Q: The target is the putative translation factor SUA5 from Betaproteobacteria, possibly one domain of it: MSGSLAAHYAPTTPLRLVAPAQLADVVDALQQAGRRCAVVCRSPLPQAVSPHALRKLPDDPRGYARALYRALRELDHSAADLIVVEDVPVTPSWAAVTDRLRRSAAGAQATGLRDG

The starting antibody Fv, with heavy chain (HC) and light chain (LC) each numbered sequentially, is: VH: EVQLQQSGPELVQPGASVKISCKTSGYTFTDHYMHWVKQSHGKSLEWIGGIYAGSGKASYKQSFKDKATLTVDKSSSTAYMELNSLTSEDSAVYYCATGGFGYWGQGTLVTVSA VL: DILLTQSPAILSVSPGERVSFSCRASQSVDIILHWFQQRINGSPRLLIEYASRLVSGIPSRFSGSGSGTDFTLTINSVESEDIADYYCQQIFSLPLTFGSGTKLEIK

Structure prediction before any mutation:
Amino acid sequence: MSGSLAAHYAPTTPLRLVAPAQLADVVDALQQAGRRCAVVCRSPLPQAVSPHALRKLPDDPRGYARALYRALRELDHSAADLIVVEDVPVTPSWAAVTDRLRRSAAGAQATGLRDG
Amino acid sequence: EVQLQQSGPELVQPGASVKISCKTSGYTFTDHYMHWVKQSHGKSLEWIGGIYAGSGKASYKQSFKDKATLTVDKSSSTAYMELNSLTSEDSAVYYCATGGFGYWGQGTLVTVSA
Amino acid sequence: DILLTQSPAILSVSPGERVSFSCRASQSVDIILHWFQQRINGSPRLLIEYASRLVSGIPSRFSGSGSGTDFTLTINSVESEDIADYYCQQIFSLPLTFGSGTKLEIK
């Protein structure tokens, strides 16, 4: 079950979840393509990977949940053109975080549709 | 305001080398990657590689690693691509692109003829 | 390398018609897929980034959708200036790759 509705945040920057095993390679490709990638991770990134902005969150569900929306808000104001979030475990203890991330990604996708 | 001006067409013999320039203006050259893309007649676009202008560090698609050499001249805000050991398969239009592929040069036609 | 297959190779439509371009990736690229237009004798022009985000200055008749492996570019009412080749590009992983292209013709 998600947290309170007051805690929901949908950034204007596109946001997508990426599997932990793919995170470093995806960030590297985006950076080399000249994209400003902001990253939310739980795991350390390799030294050679240097995203535009980074927030490393606690590796426990409660700590992660407490920090998530502030991190997303900060990254949304970092001039990034994509926010990449390392997937969280698919377990009951992470379900509330999973729901928040899913809602944030859906909300960001909706705000990305614009007239030119 | 952002402009990428490429050098003119090249007509060359097999086995020769060419060096294509991409002169830039309207943005901070050293803060961005410059990419090079090949387009053979009637075919799709093919990424050759990219170079970070600030460091001069380049990466290449494996098939171009022994064909292309990317360099930059920071003082003139110009990127270069050298193609060596040319064959008819290298005949194409070559583009430079920056700003996450948001800005492109006008293309340089390279024709390799016997 | 991630292969991007575009279909059909040629679309032929009348002005004012709605047209859709397909791009299929050989493996998931999530939403990290872009669309380009290339007119005859022109350079590629970025239309859509991250599957659905319309680039500033691009007409609103263009839209994009999809994620994972299947992506669509749509022009809701084709105009004569839209005669061009259209390409998708993935920047999900190196090497960066472009799709095979679809030519749009106007009857």

A: All structures and binding effects here come from computation, not measurement.

Q: What do LC I31L, V55T and I91L do together?

A: The modelled interaction gets weaker. In the parent, LC I31 rests against target R16, LC I91 against target L30, A33 and R35, and LC V55 has no consistent contact. The mutant has no reliable pose, and no single mutation can be blamed.

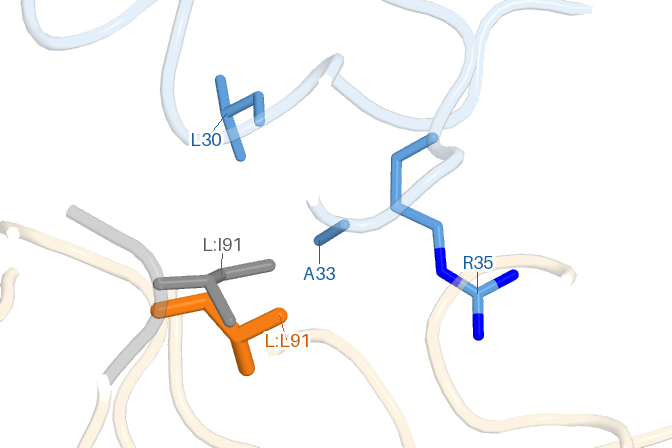
LC I91L beside target L30, A33 and R35, with the old side chain gray, the new one orange and target residues blue. Each close-up shows one of several predicted models, with close polar atoms joined by dashes; the text follows the consensus of the predictions, so the two can differ.

Q: What about LC Y50S?

A: It is predicted to destabilize the complex greatly. This CDR-L2 tyrosine hydrogen-bonds to target D81 and lies against D81 and L82. The mutant's pose is uncertain, but serine probably keeps its hydroxyl too far away, with no ring to cover that surface.

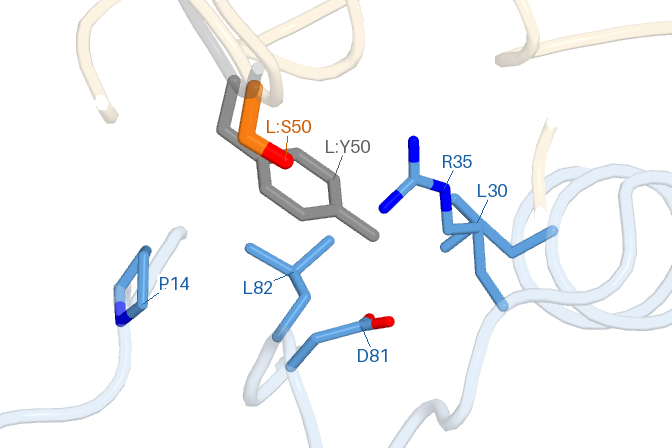
LC Y50S, overlaid on the parent's pose, near target R35, D81 and L82.

Q: And LC I91T?

A: This is a better predicted binder and becomes the parent. In CDR-L3, isoleucine touches target L30, A33 and R35, while threonine touches only A33. A smaller, more polar side chain may sit more comfortably beside the charged R35.

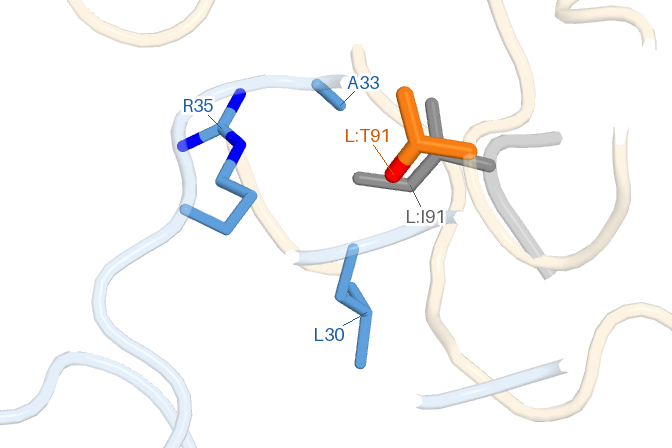
LC I91T with target L30, A33 and R35.

Q: How does HC S59D fare?

A: The modelled interaction gets much weaker, and no dependable pose emerges. The CDR-H2 serine hydrogen-bonds to target Q32. Aspartate adds a charge and cannot donate a hydrogen bond, either of which could spoil that pairing.

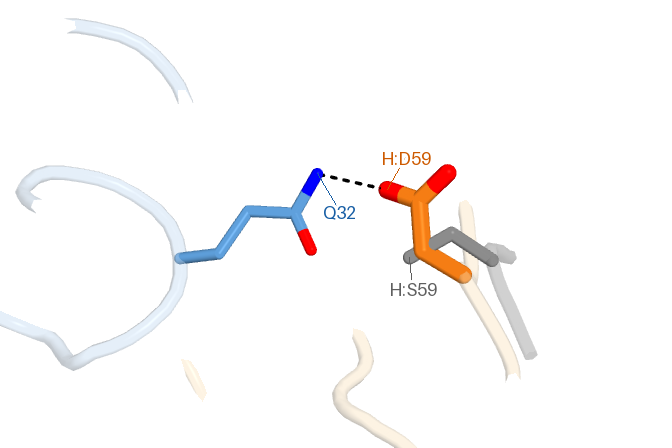
HC S59D with target Q32.

Q: What happens with HC Y52F and LC F92W?

A: The pair is predicted to stabilize the complex greatly, and both carry forward. HC 52 has no regular target contact before or after, while both rings at LC 92 lie on target V26. Tryptophan's broader face may cover this nonpolar helix residue better, though its share is not isolated.

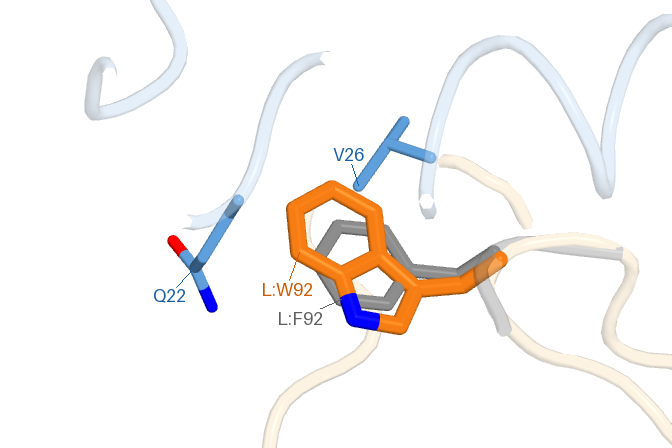
LC F92W near target Q22 and V26.

Q: What about LC T91V with W92F?

A: That is a much poorer predicted binder. Valine adds target L30 to the A33 contact, and phenylalanine touches target Q22 as well as V26. LC H34 gains a hydrogen bond to target R35, while LC L94 loses target Q32. Losing the hydroxyl, the larger ring or both may outweigh the added contacts.

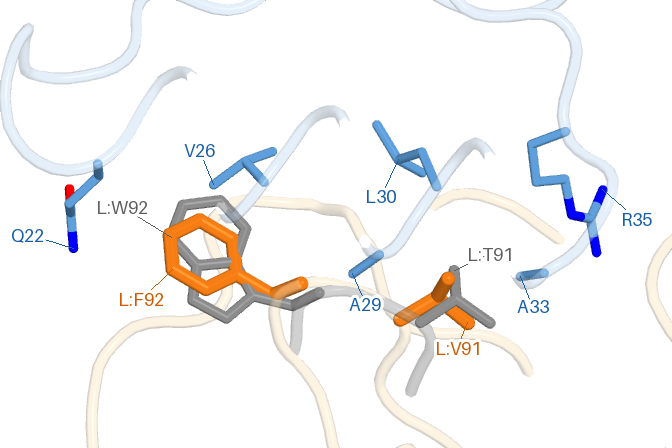
LC T91V and W92F near target V26, L30, A33 and R35.

Q: And LC D30L with V55F?

A: The modelled interaction weakens sharply, leaving the pose unresolved. Leucine cannot replace the salt bridge from LC D30, in CDR-L1, to target R16. That is a plausible cause, although added bulk at LC 55, previously without a stable contact, may also matter.

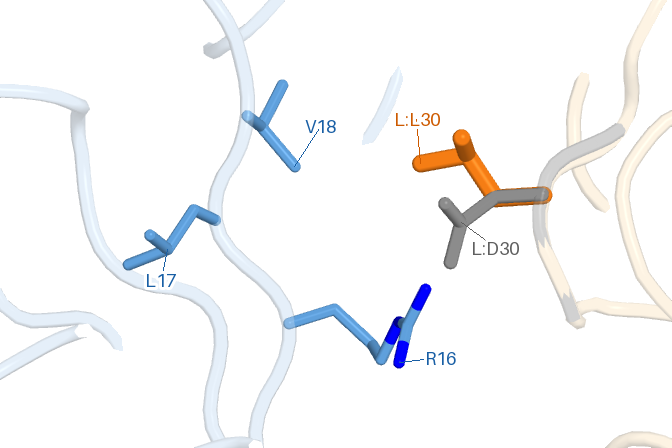
LC D30L, overlaid on the parent's pose, near target R16, L17 and V18.

Q: What follows from HC G99A with LC I31P and I32V?

A: They are predicted to destabilize the complex severely. LC 31 shifts from target R16 to L82 and L113, LC 32 keeps target L30 but loses L82, and HC 99 still makes no lasting contact. New contacts form with target R16 and R35, but the LC D30 salt bridge and the LC Y50 hydrogen bond to target D81 disappear. Proline may reshape CDR-L1, though it is not tested alone.

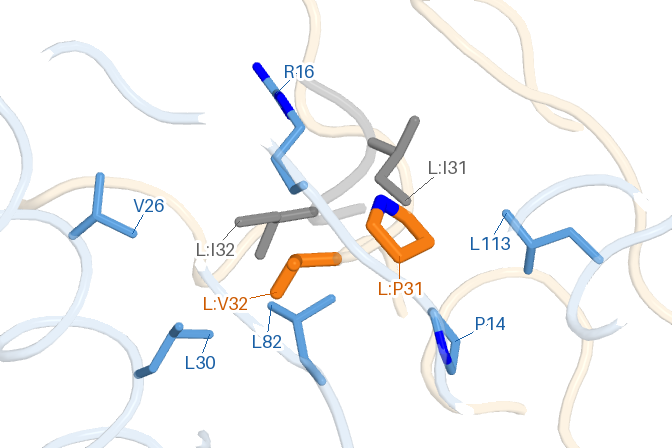
LC I31P and I32V near target R16, L30, L82 and L113.

Q: How about LC S52Y and S93D?

A: This mutant is a far poorer predicted binder, with no trustworthy pose. LC S52 has no consistent contact and LC S93 only grazes target A29, so the old contacts do not explain the loss.

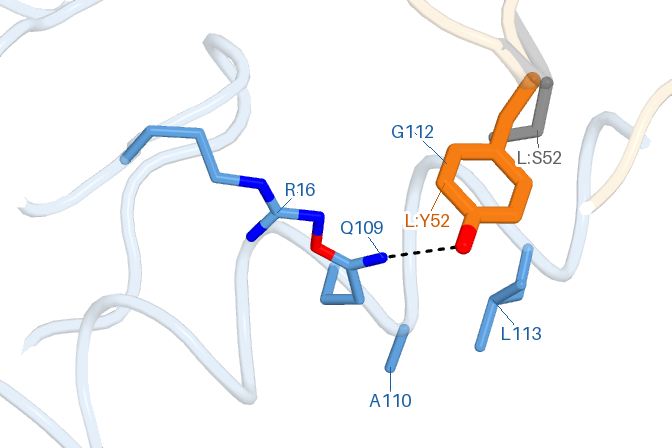
LC S52Y near target R16, Q109 and L113.

Q: What do LC Y50I and L96H do?

A: The modelled interaction becomes much weaker, and the pose is unclear. Isoleucine cannot supply tyrosine's hydrogen bond to target D81, and histidine puts a polar ring where leucine meets the methyl group of target A33. Either could be costly.

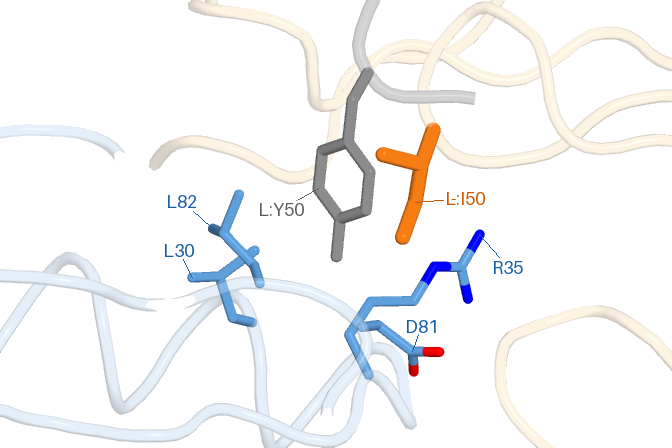
LC Y50I near target R35, D81 and L82.

Q: And HC G100I with LC L94R?

A: Strong destabilization of the complex is predicted, without a reliable pose. The backbone of HC G100, in CDR-H3, hydrogen-bonds to target R35, and a branched side chain could disturb that geometry. Arginine also brings charge where LC L94 nestles against target A29 and Q32.

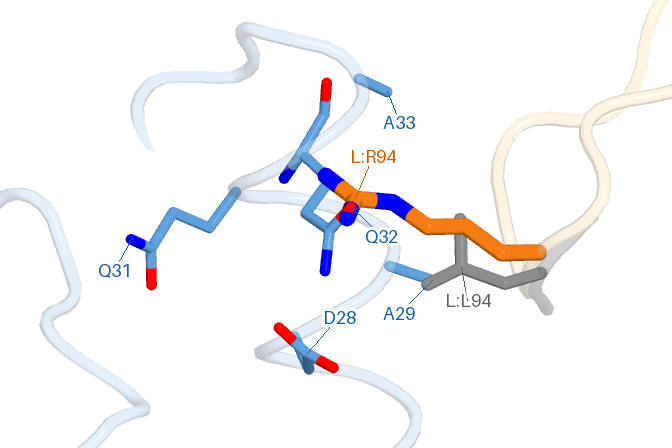
LC L94R, overlaid on the parent's pose, near target A29, Q32 and A33.

Q: What about LC S93K?

A: The modelled interaction is essentially unchanged, so the parent stays. Like serine, lysine only brushes target A29, and its charge probably remains in solvent.

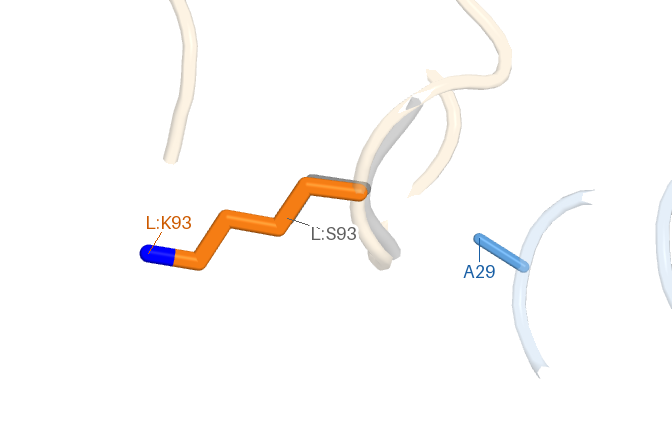
LC S93K with target A29.

Q: What comes of HC F52N, A53T and G99K?

A: They make a better predicted binder, which becomes the parent. None of these positions contacts the target consistently, before or after. However, HC Y33 gains target G34, HC F101 gains target A33, and the HC H35 hydrogen bond moves from the backbone of target Q32 to that of A33. The benefit may come indirectly from reseating the loops, with no one mutation identifiable as the cause.

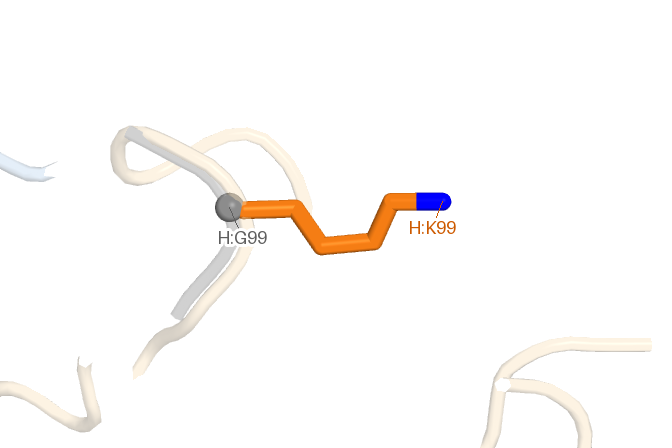
HC G99K, with no target residue close enough to be drawn.

Q: How do LC S56N and S93R fare?

A: The modelled interaction gets weaker. LC 56 has no regular contact either way. Arginine at LC 93 reaches target D25, where serine only skims A29, but no salt bridge appears. These contacts leave the decline unexplained.

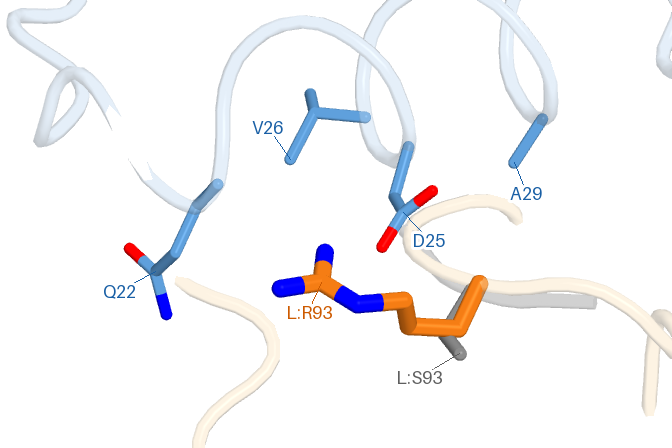
LC S93R near target D25 and A29.

Q: What does LC I31L do alone?

A: It is predicted to destabilize the complex greatly, and no clear pose remains. Isoleucine lies against target R16, beside the LC D30 salt bridge. Leucine is the same size but branches farther from the backbone, so shape probably matters here. This may also account for the earlier triple mutant containing it.

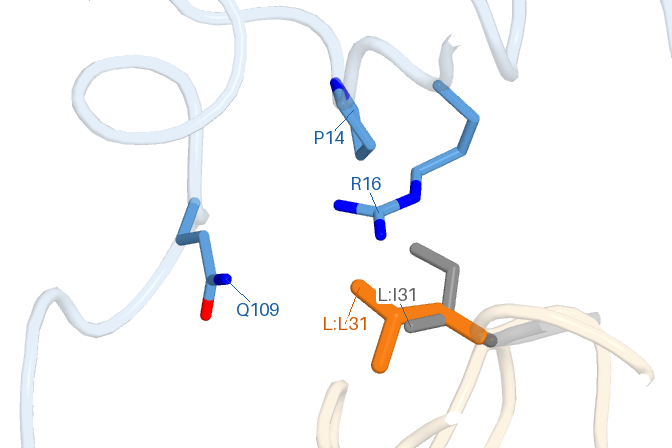
LC I31L near target P14, R16 and Q109.

Q: And the reversion LC T91I?

A: It is a poorer predicted binder. Isoleucine regains target L30 and R35, and LC I32 also meets L30. Meanwhile, HC Y33 loses target G34, and the HC H35 hydrogen bond returns to target Q32. Extra bulk here may shift how the target sits across both chains.

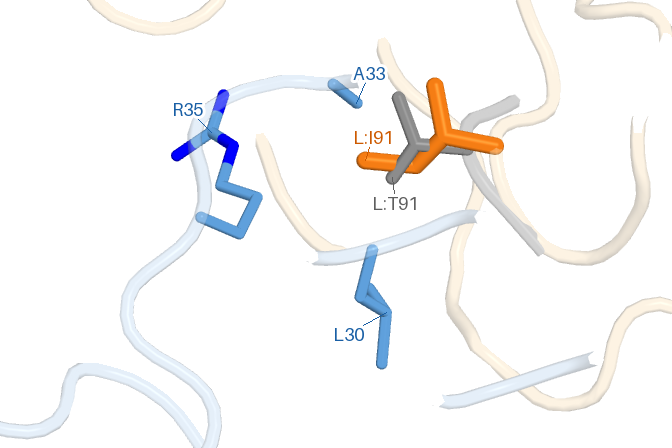
LC T91I with target L30, A33 and R35.

Q: What about LC I32L with S93V?

A: The modelled interaction gets far weaker, with the pose in doubt. LC I32 leans on target L82, whereas LC S93 scarcely meets target A29. Since LC 93 tolerates lysine, altered branching at LC 32 is a suspect, but valine could also strain CDR-L3.

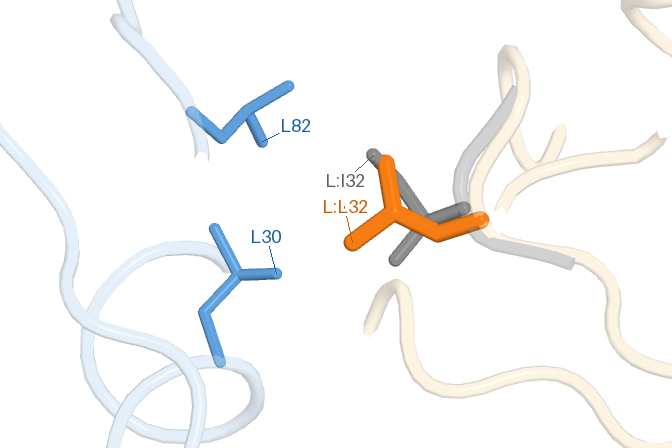
LC I32L with target L30 and L82.

Q: And LC Y50S, L54W and L96V?

A: The result is a much poorer predicted binder with no settled pose. In the parent, LC Y50 covers target R35, D81 and L82, LC L54 meets target L113, and LC L96 meets target A33. Y50S is already damaging alone, so the other two cannot be judged.

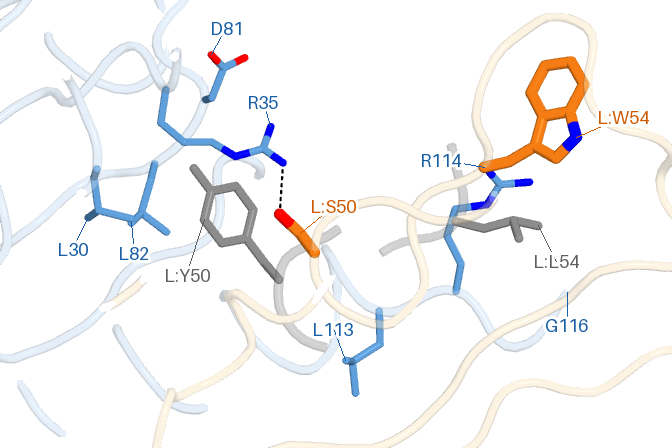
LC Y50S and L54W near target R35, D81, L82 and L113.

Q: Which design comes out best overall?

A: The one carrying HC Y52N, A53T and G99K with LC I91T and F92W. It is a far better predicted binder than the start, with a confidently modelled interface: VH: EVQLQQSGPELVQPGASVKISCKTSGYTFTDHYMHWVKQSHGKSLEWIGGINTGSGKASYKQSFKDKATLTVDKSSSTAYMELNSLTSEDSAVYYCATKGFGYWGQGTLVTVSA VL: DILLTQSPAILSVSPGERVSFSCRASQSVDIILHWFQQRINGSPRLLIEYASRLVSGIPSRFSGSGSGTDFTLTINSVESEDIADYYCQQTWSLPLTFGSGTKLEIK

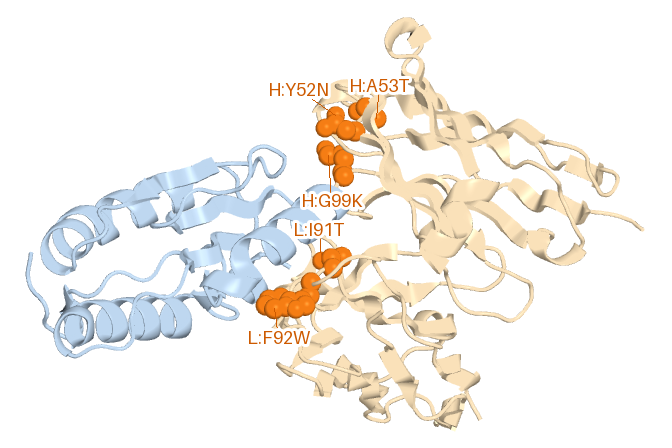
The final complex, with the target pale blue, the binder pale orange and side chains that differ from the start as orange spheres.

Q: What does this target want from a binder?

A: The predictions favor a nonpolar cradle for the target helix around V26 to A33: tryptophan at LC 92, leucines at LC 94 and 96, and HC Y33 and F101. At LC 91, they prefer small, polar threonine to isoleucine, despite its fewer contacts.

Around this, the favored design pairs LC D30 with target R16, LC E49 and the HC G100 backbone with target R35, and LC Y50 with target D81. HC S59 hydrogen-bonds to target Q32, and HC H35 to the backbone of target A33. Isoleucines at LC 31 and 32 fit against target R16 and L82.

The clearest predicted penalties come from shrinking LC Y50 to serine, putting aspartate at HC 59 and swapping LC I31 for leucine. Replacing LC D30, LC I32 or HC G100 also looks risky, though that evidence comes only from combined mutations.